# Designing a minibinder for a DUF7660 domain-containing protein

The target is a DUF7660 domain-containing protein from Actinomycetes.

Target sequence: MAWETGRFADISVRTVEQVRSQGDLADVVRCMRADLQGSGQREWENATLDRFLDALAAVAEGRTEVGKPTWSTVAELLVAATGYE

Starting binder: MSKKYEQARNILKTAIEEANEEGDLAVFLMKALTALYILASEPDNNEDGIEVLKQVIRISRELLKEEKEKKS

A model of the two together, with the target as the first chain:
């Protein structure tokens, strides 16, 4: 059942893909915060600090490509860490 | 070790102390964003955004380990 498996933060792929600036990234993070303060604390796979940091490390290490930094990529990894198993 | 590195580290330390006391990941998220911006602005840092994020992660995990040791 979907509830028994932790979910990702409620941020659409389109929103993440549209991130172009520090302000856009901040908006994504604020939305993640709002989701976390709502149902996300109970529903995210990784809703505690140590679980989130471990997941974030794992998804970031999986990206070994060298390229220009994009705020969209950072937003993608932050959202991915919320649901990564 | 640069001045911006120490500034970012101090912000992350505060974030971890506040988040760990309250169990509130949201505090960490907002302050980690600030640390990321500071490290990304390093004039002699040519790393992409992923490598800057990896720095934030490494610093944060080290600080969390230290914080847990202080409470034990």

Every structure and binding outcome here is computed, and none has been measured.

## Nonpolar side chains on helices 2 and 3

What does Leu25Ser do in the binder's helix 2? Predicted binding is far weaker, so the starting design stays. Leucine nestles among target Leu36, Trp44, Ala47, Leu49 and Phe52, whereas the serine variant has no reliable placement. A small polar residue probably cannot fill this greasy pocket.

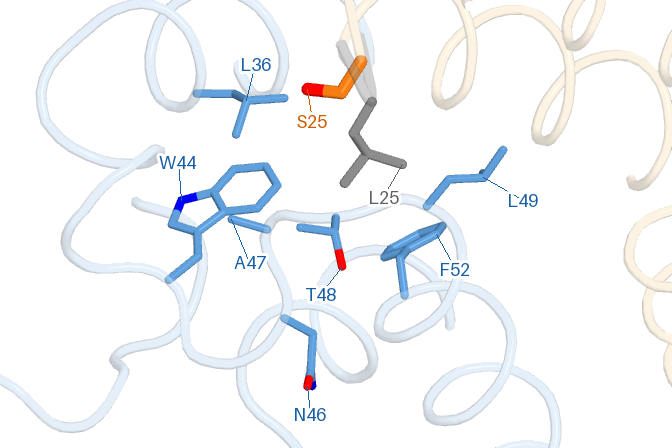
Leu25Ser, with the old side chain gray, the new one orange, and target residues including Trp44 and Phe52 blue. Dashes in these pictures mark polar contacts in a single prediction; the text counts only contacts that most of the models share.

How does Ile50Asn fare in helix 3? It makes predicted binding much weaker and is dropped. Isoleucine rests on target Thr73 and Leu77. Asparagine is similar in size, so the loss of a convincing complex likely reflects the cost of burying its amide.

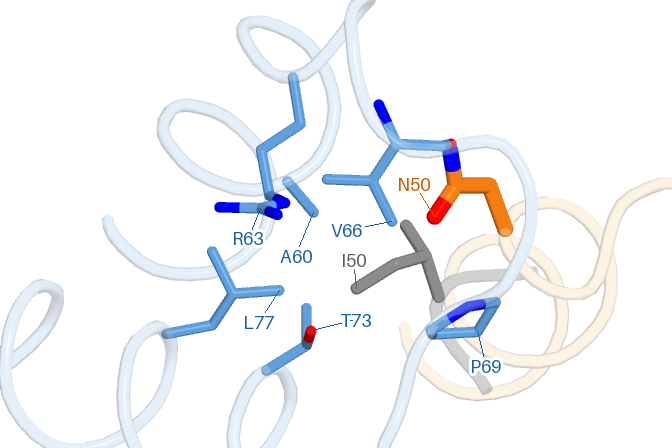
Ile50Asn near target Pro69, Thr73 and Leu77.

What about Leu64Arg, farther along that helix? Predicted binding is far weaker, and leucine stays. It lies against target Leu49 and Asp50. Arginine could in principle pair with the aspartate, but no dependable arrangement emerges, suggesting that nonpolar cover matters more here.

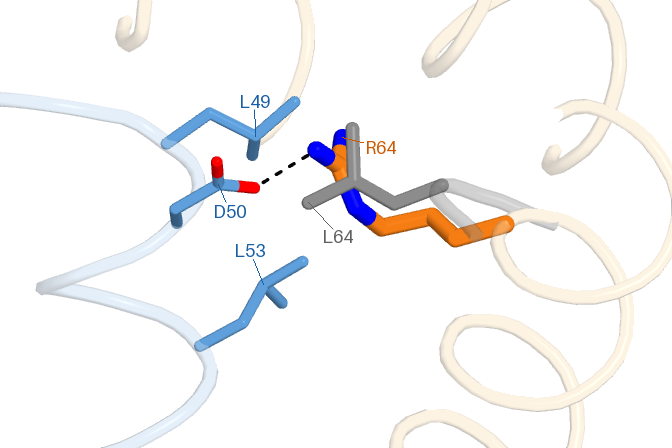
Leu64Arg beside target Leu49, Asp50 and Leu53.

What happens when the binder takes Phe28Leu, Leu36Phe and Leu64His together? The set is discarded, with much weaker predicted binding. Originally, positions 28 and 64 share target Leu49, while position 36 meets target Trp71. The new contacts are uncertain, and no single mutation can be blamed.

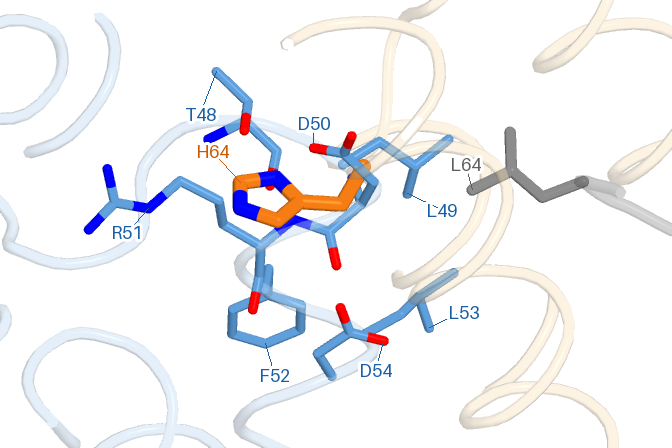
Leu64His, overlaid on the earlier pose, near target Leu49 and Asp50.

And Ala19Gly, Ala26Val and Ile57Met, one in each binder helix? Predicted binding is again far weaker, so none is kept. Binder Ala19 grazes target Leu49, Ala26 meets target Arg33, and Ile57 covers target Leu56 and Ala57. Glycine may loosen helix 1, or the other replacements may fit poorly, but the model is too uncertain to say.

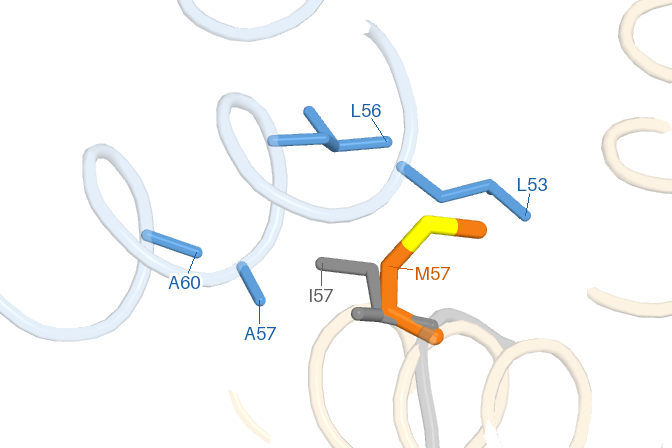
Ile57Met beside target Leu56 and Ala57.

## Helix 3 and the target's acidic residues

How does the binder respond to Phe28Pro, Leu53Ala and Arg61Val? Its predicted binding becomes much weaker, and the set is rejected. The original residues touch target Leu49, Leu77 and Asp54 respectively, the last through a salt bridge. No credible complex remains, perhaps because a helix-breaking proline, reduced bulk and a lost charge combine.

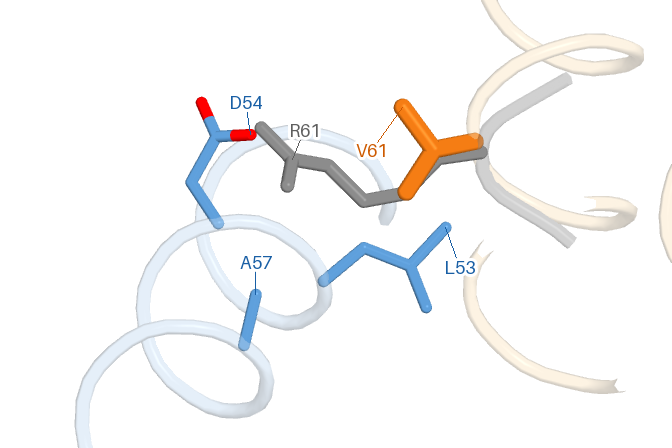
Arg61Val, overlaid on the earlier pose, near target Asp54 and Ala57.

What does reversing a binder charge with Lys54Asp do? Far weaker predicted binding follows, so lysine remains. Its long chain lies on target Ala60. The variant cannot be placed with confidence, but a short, negative aspartate might lose that contact and repel nearby target Glu61.

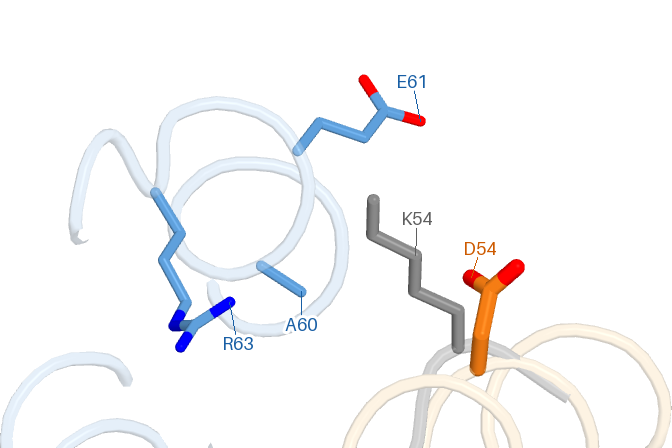
Lys54Asp near target Ala60, Glu61 and Arg63.

## The middle of helix 2

Does Leu33Phe change anything for the binder? Predicted binding is about the same, and the starting design is retained. Both side chains touch target Leu25, Ala26 and Val29, so this patch seems to tolerate a ring. Elsewhere, binder Tyr37 loses its hydrogen bond to the backbone of target Gln22.

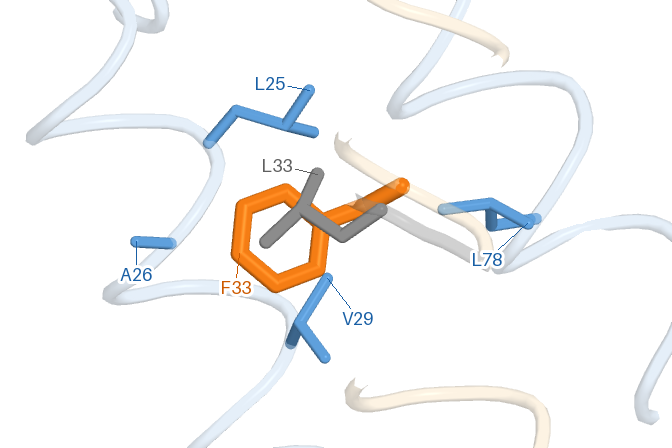
Leu33Phe beside target Leu25, Ala26 and Val29.

What comes of adding a hydroxyl to the binder with Phe28Tyr? Predicted binding is stronger, making this the best design so far. Tyrosine covers target Leu49 and Leu53 just as phenylalanine does. The hydroxyl may suit a partly exposed position, though the contacts do not explain the gain.

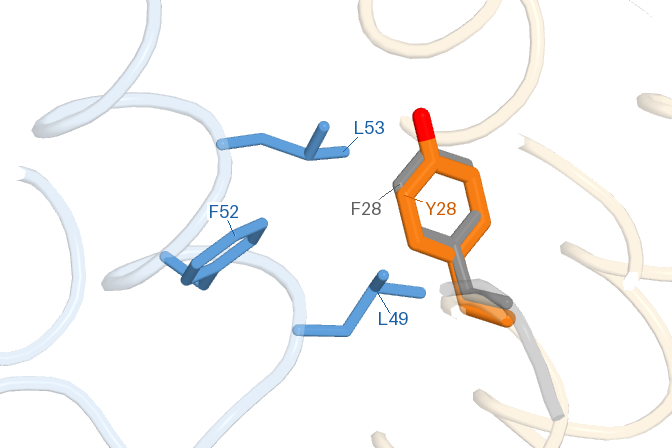
Phe28Tyr beside target Leu49, Phe52 and Leu53.

How do Ala26Gln, Met30Ala and Ile57Trp affect the Tyr28 binder? They leave predicted binding far weaker and are dropped. Positions 26 and 30 flank target Arg33 beforehand, and position 57 sits on target Leu56 and Ala57. Tryptophan could crowd that surface, although this round yields neither a trustworthy structure nor a separate test of it.

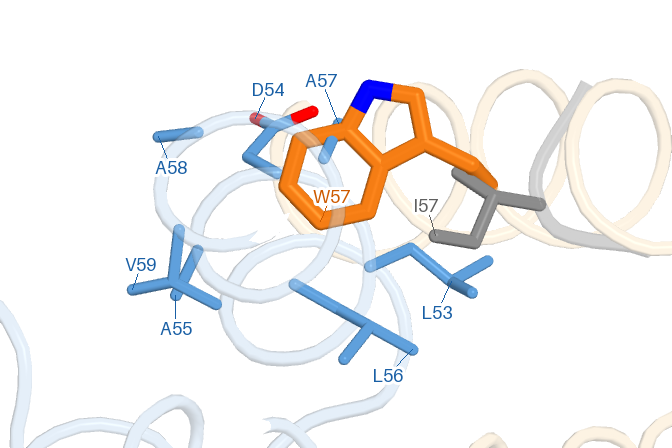
Ile57Trp, overlaid on the earlier pose, near target Leu56 and Ala57.

## The patch around target Trp71

What follows from Glu22Ala, Leu36Met and Gly49Ala in the binder? Predicted binding grows stronger, and all three join Tyr28 in the best design so far. Position 22 has no lasting target contact either way. Position 36 shifts from target Trp71 to Val74, while position 49 goes from brushing target Pro69 and Val74 to resting on Thr70 and Trp71. Alanine's methyl group may add packing and steady helix 3, but the credit belongs to the set.

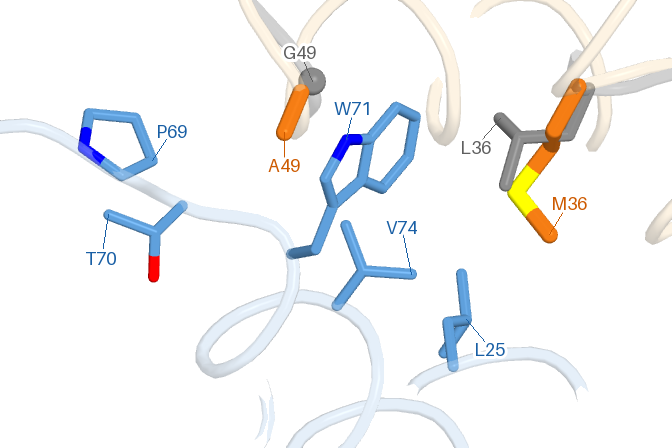
Gly49Ala and Leu36Met near target Thr70, Trp71 and Val74.

## Contacts across the three helices

What is the effect of Ile16Pro, Leu25Pro and Arg61Lys on this binder? Predicted binding is much weaker, and none carries forward. Binder Ile16 and Leu25 both touch target Leu49, and binder Arg61 pairs with target Asp54. Lysine keeps the charge, so helix disruption by the prolines is a plausible, unproven reason that no clear complex forms.

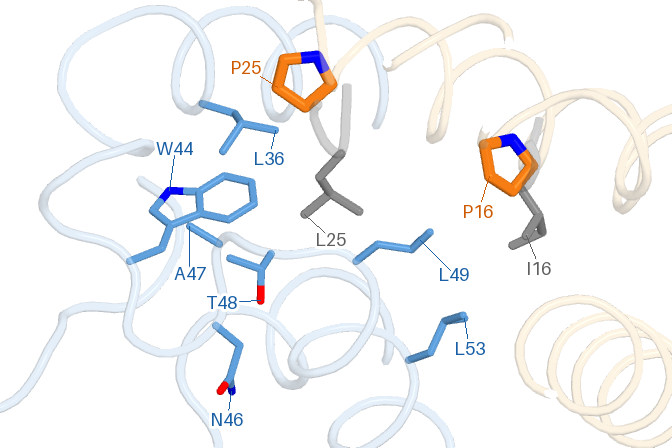
Leu25Pro and Ile16Pro, overlaid on the earlier pose, near target Trp44 and Leu49.

Where do Met36Val, Lys54Arg and Ser60Phe take the binder? They lead to far weaker predicted binding and are set aside. Beforehand, Met36 meets target Val74, Lys54 skims target Ala60 and Glu61, and Ser60 abuts target Leu53. Phenylalanine may be too large for the serine's space, though the variant's placement is unresolved.

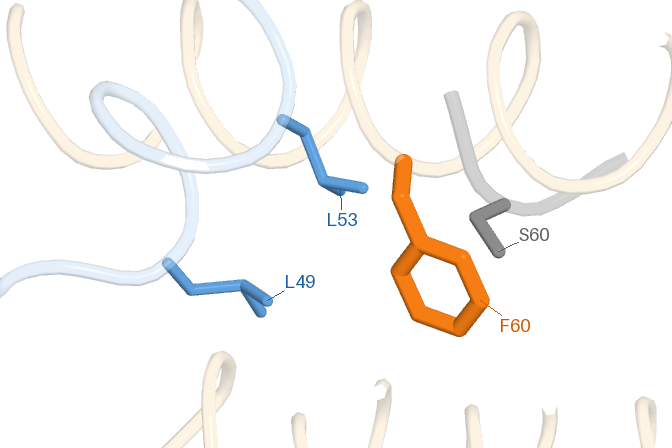
Ser60Phe, overlaid on the earlier pose, near target Leu49 and Leu53.

What does the binder mutation Leu53Ser do alone? Predicted binding turns much weaker, so leucine is kept. It lies against target Val74 and Leu77, and with serine the binder finds no reliable fit. This patch appears to need nonpolar bulk.

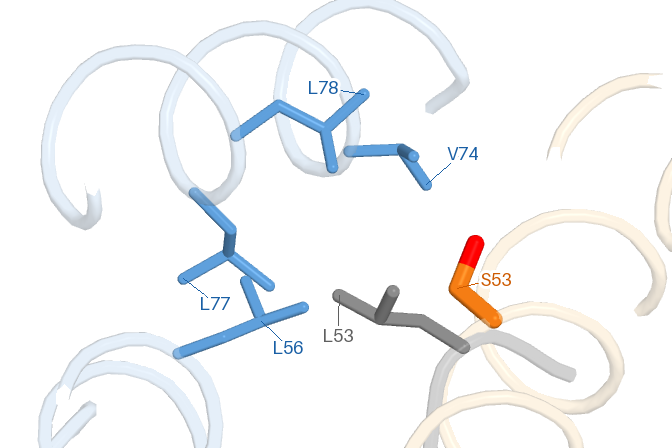
Leu53Ser near target Leu56, Val74 and Leu77.

How about Ile16Pro, Met30Glu and Glu67Leu? This binder is also discarded for far weaker predicted binding. Its Ile16 originally meets target Leu49, its Met30 lies along target Arg30 and Arg33, and its Glu67 has no consistent partner. Glutamate might seem suited to those arginines, but the new contacts are unclear, and proline could mask any benefit.

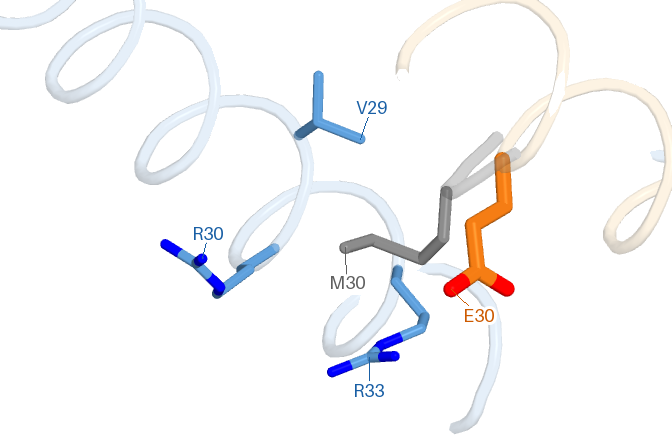
Met30Glu, overlaid on the earlier pose, near target Arg30 and Arg33.

## The two ends of helix 2

What does Ala26Ser bring to the binder? Predicted binding is stronger, and serine enters the best design so far. Position 26 keeps target Gln37 and trades target Arg33 for Leu36, while binder Leu25 gains target Thr48. No hydrogen bond from serine to the target appears, so a subtle repacking may be responsible.

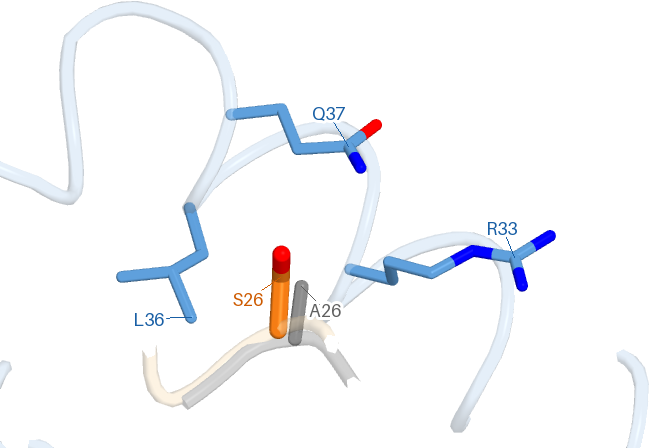
Ala26Ser beside target Arg33, Leu36 and Gln37.

How does that binder handle Tyr28Gln, Tyr37Trp and Leu53Ile? Much weaker predicted binding rules out the set. Its Tyr28 covers target Leu49 and Leu53, its Tyr37 hydrogen-bonds to the backbone of target Gln22 and Ala26, and its Leu53 meets target Leu77. The variant has no convincing pose. Losing the ring at 28, the hydroxyl at 37 or leucine's shape at 53 could each contribute.

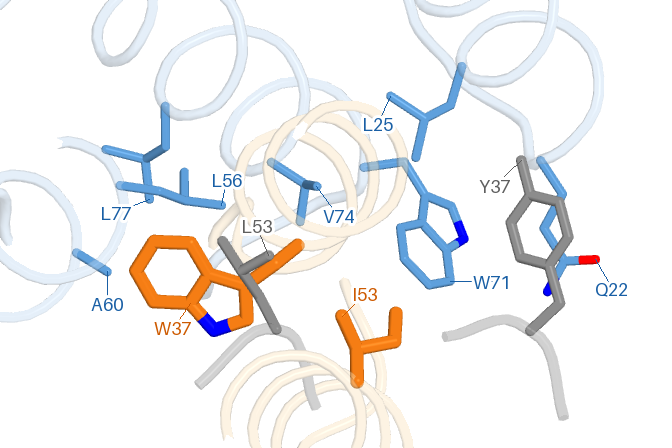
Tyr37Trp and Leu53Ile, overlaid on the earlier pose, near target Gln22, Trp71 and Leu77.

What happens with Ala40Lys, late in helix 2? Predicted binding is far weaker, and alanine stays. It sits against target Trp71, which lysine only grazes. Farther away, binder Leu25 loses target Thr48, and binder Ser26 loses target Leu36 and Gln37, suggesting that the long, charged side chain shifts the whole helix.

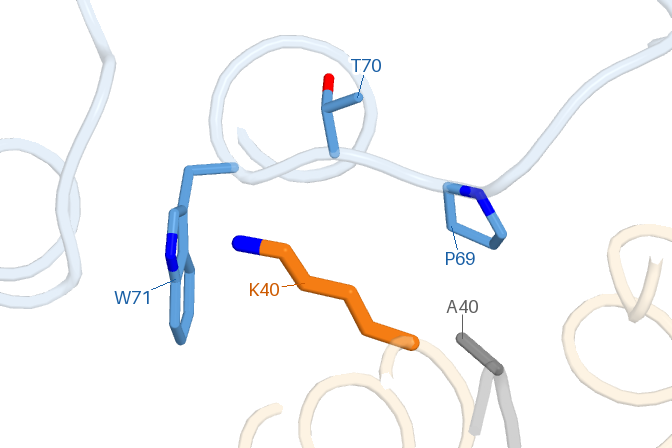
Ala40Lys, with the old binder overlaid on the new pose, near target Thr70 and Trp71.

Does moving a side-chain branch with Leu25Ile matter to the binder? Predicted binding is weaker, so the mutation is not kept. Isoleucine retains most of the pocket but loses target Trp44. Among other shifts, binder Ser26 leaves target Leu36 and Gln37 for Arg33. Nonpolar character seems to preserve the complex, while leucine's shape completes the fit.

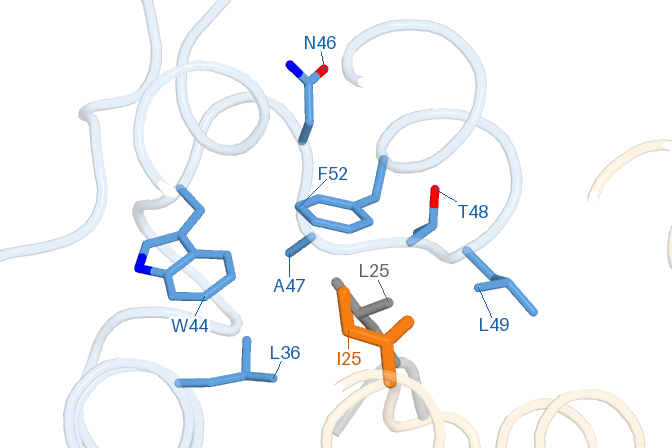
Leu25Ile among target Leu36, Trp44, Leu49 and Phe52.

## The whole interface

The best design overall carries Glu22Ala, Ala26Ser, Phe28Tyr, Leu36Met and Gly49Ala. Its predicted binding is far stronger than the starting design's, and its interface is modelled with confidence.

Final binder: MSKKYEQARNILKTAIEEANEAGDLSVYLMKALTAMYILASEPDNNEDAIEVLKQVIRISRELLKEEKEKKS

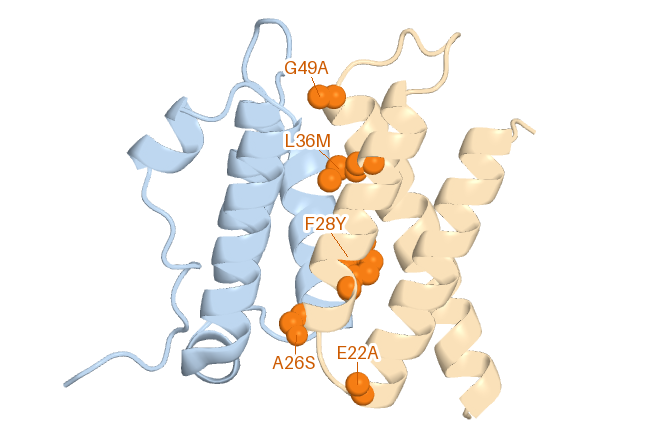
The final complex, with the target pale blue, the binder pale orange and the changed side chains as orange spheres.

What does this target want from a binder? The predictions favor a broad nonpolar face. Single mutations support binder Leu25 in the pocket by target Trp44, binder Ile50 and Leu53 near target Thr73 and Leu77, and binder Leu64 on target Leu49. They also favor tyrosine at binder position 28, serine at 26, alanine at 40 and lysine at 54, while 33 accepts leucine or phenylalanine. Binder Ala22, Met36 and Ala49 are supported only as a group.

Polar contacts border this face in the final model. Binder Lys54, Arg61 and Lys68 pair with target Glu61, Asp54 and Asp50 respectively, and binder Tyr37 hydrogen-bonds to the target backbone.

The predictions disfavor polar replacements at the nonpolar anchors, aspartate at binder position 54 and lysine at 40. Prolines within helices and large rings at 57 or 60 also look risky, though they appear only alongside other mutations.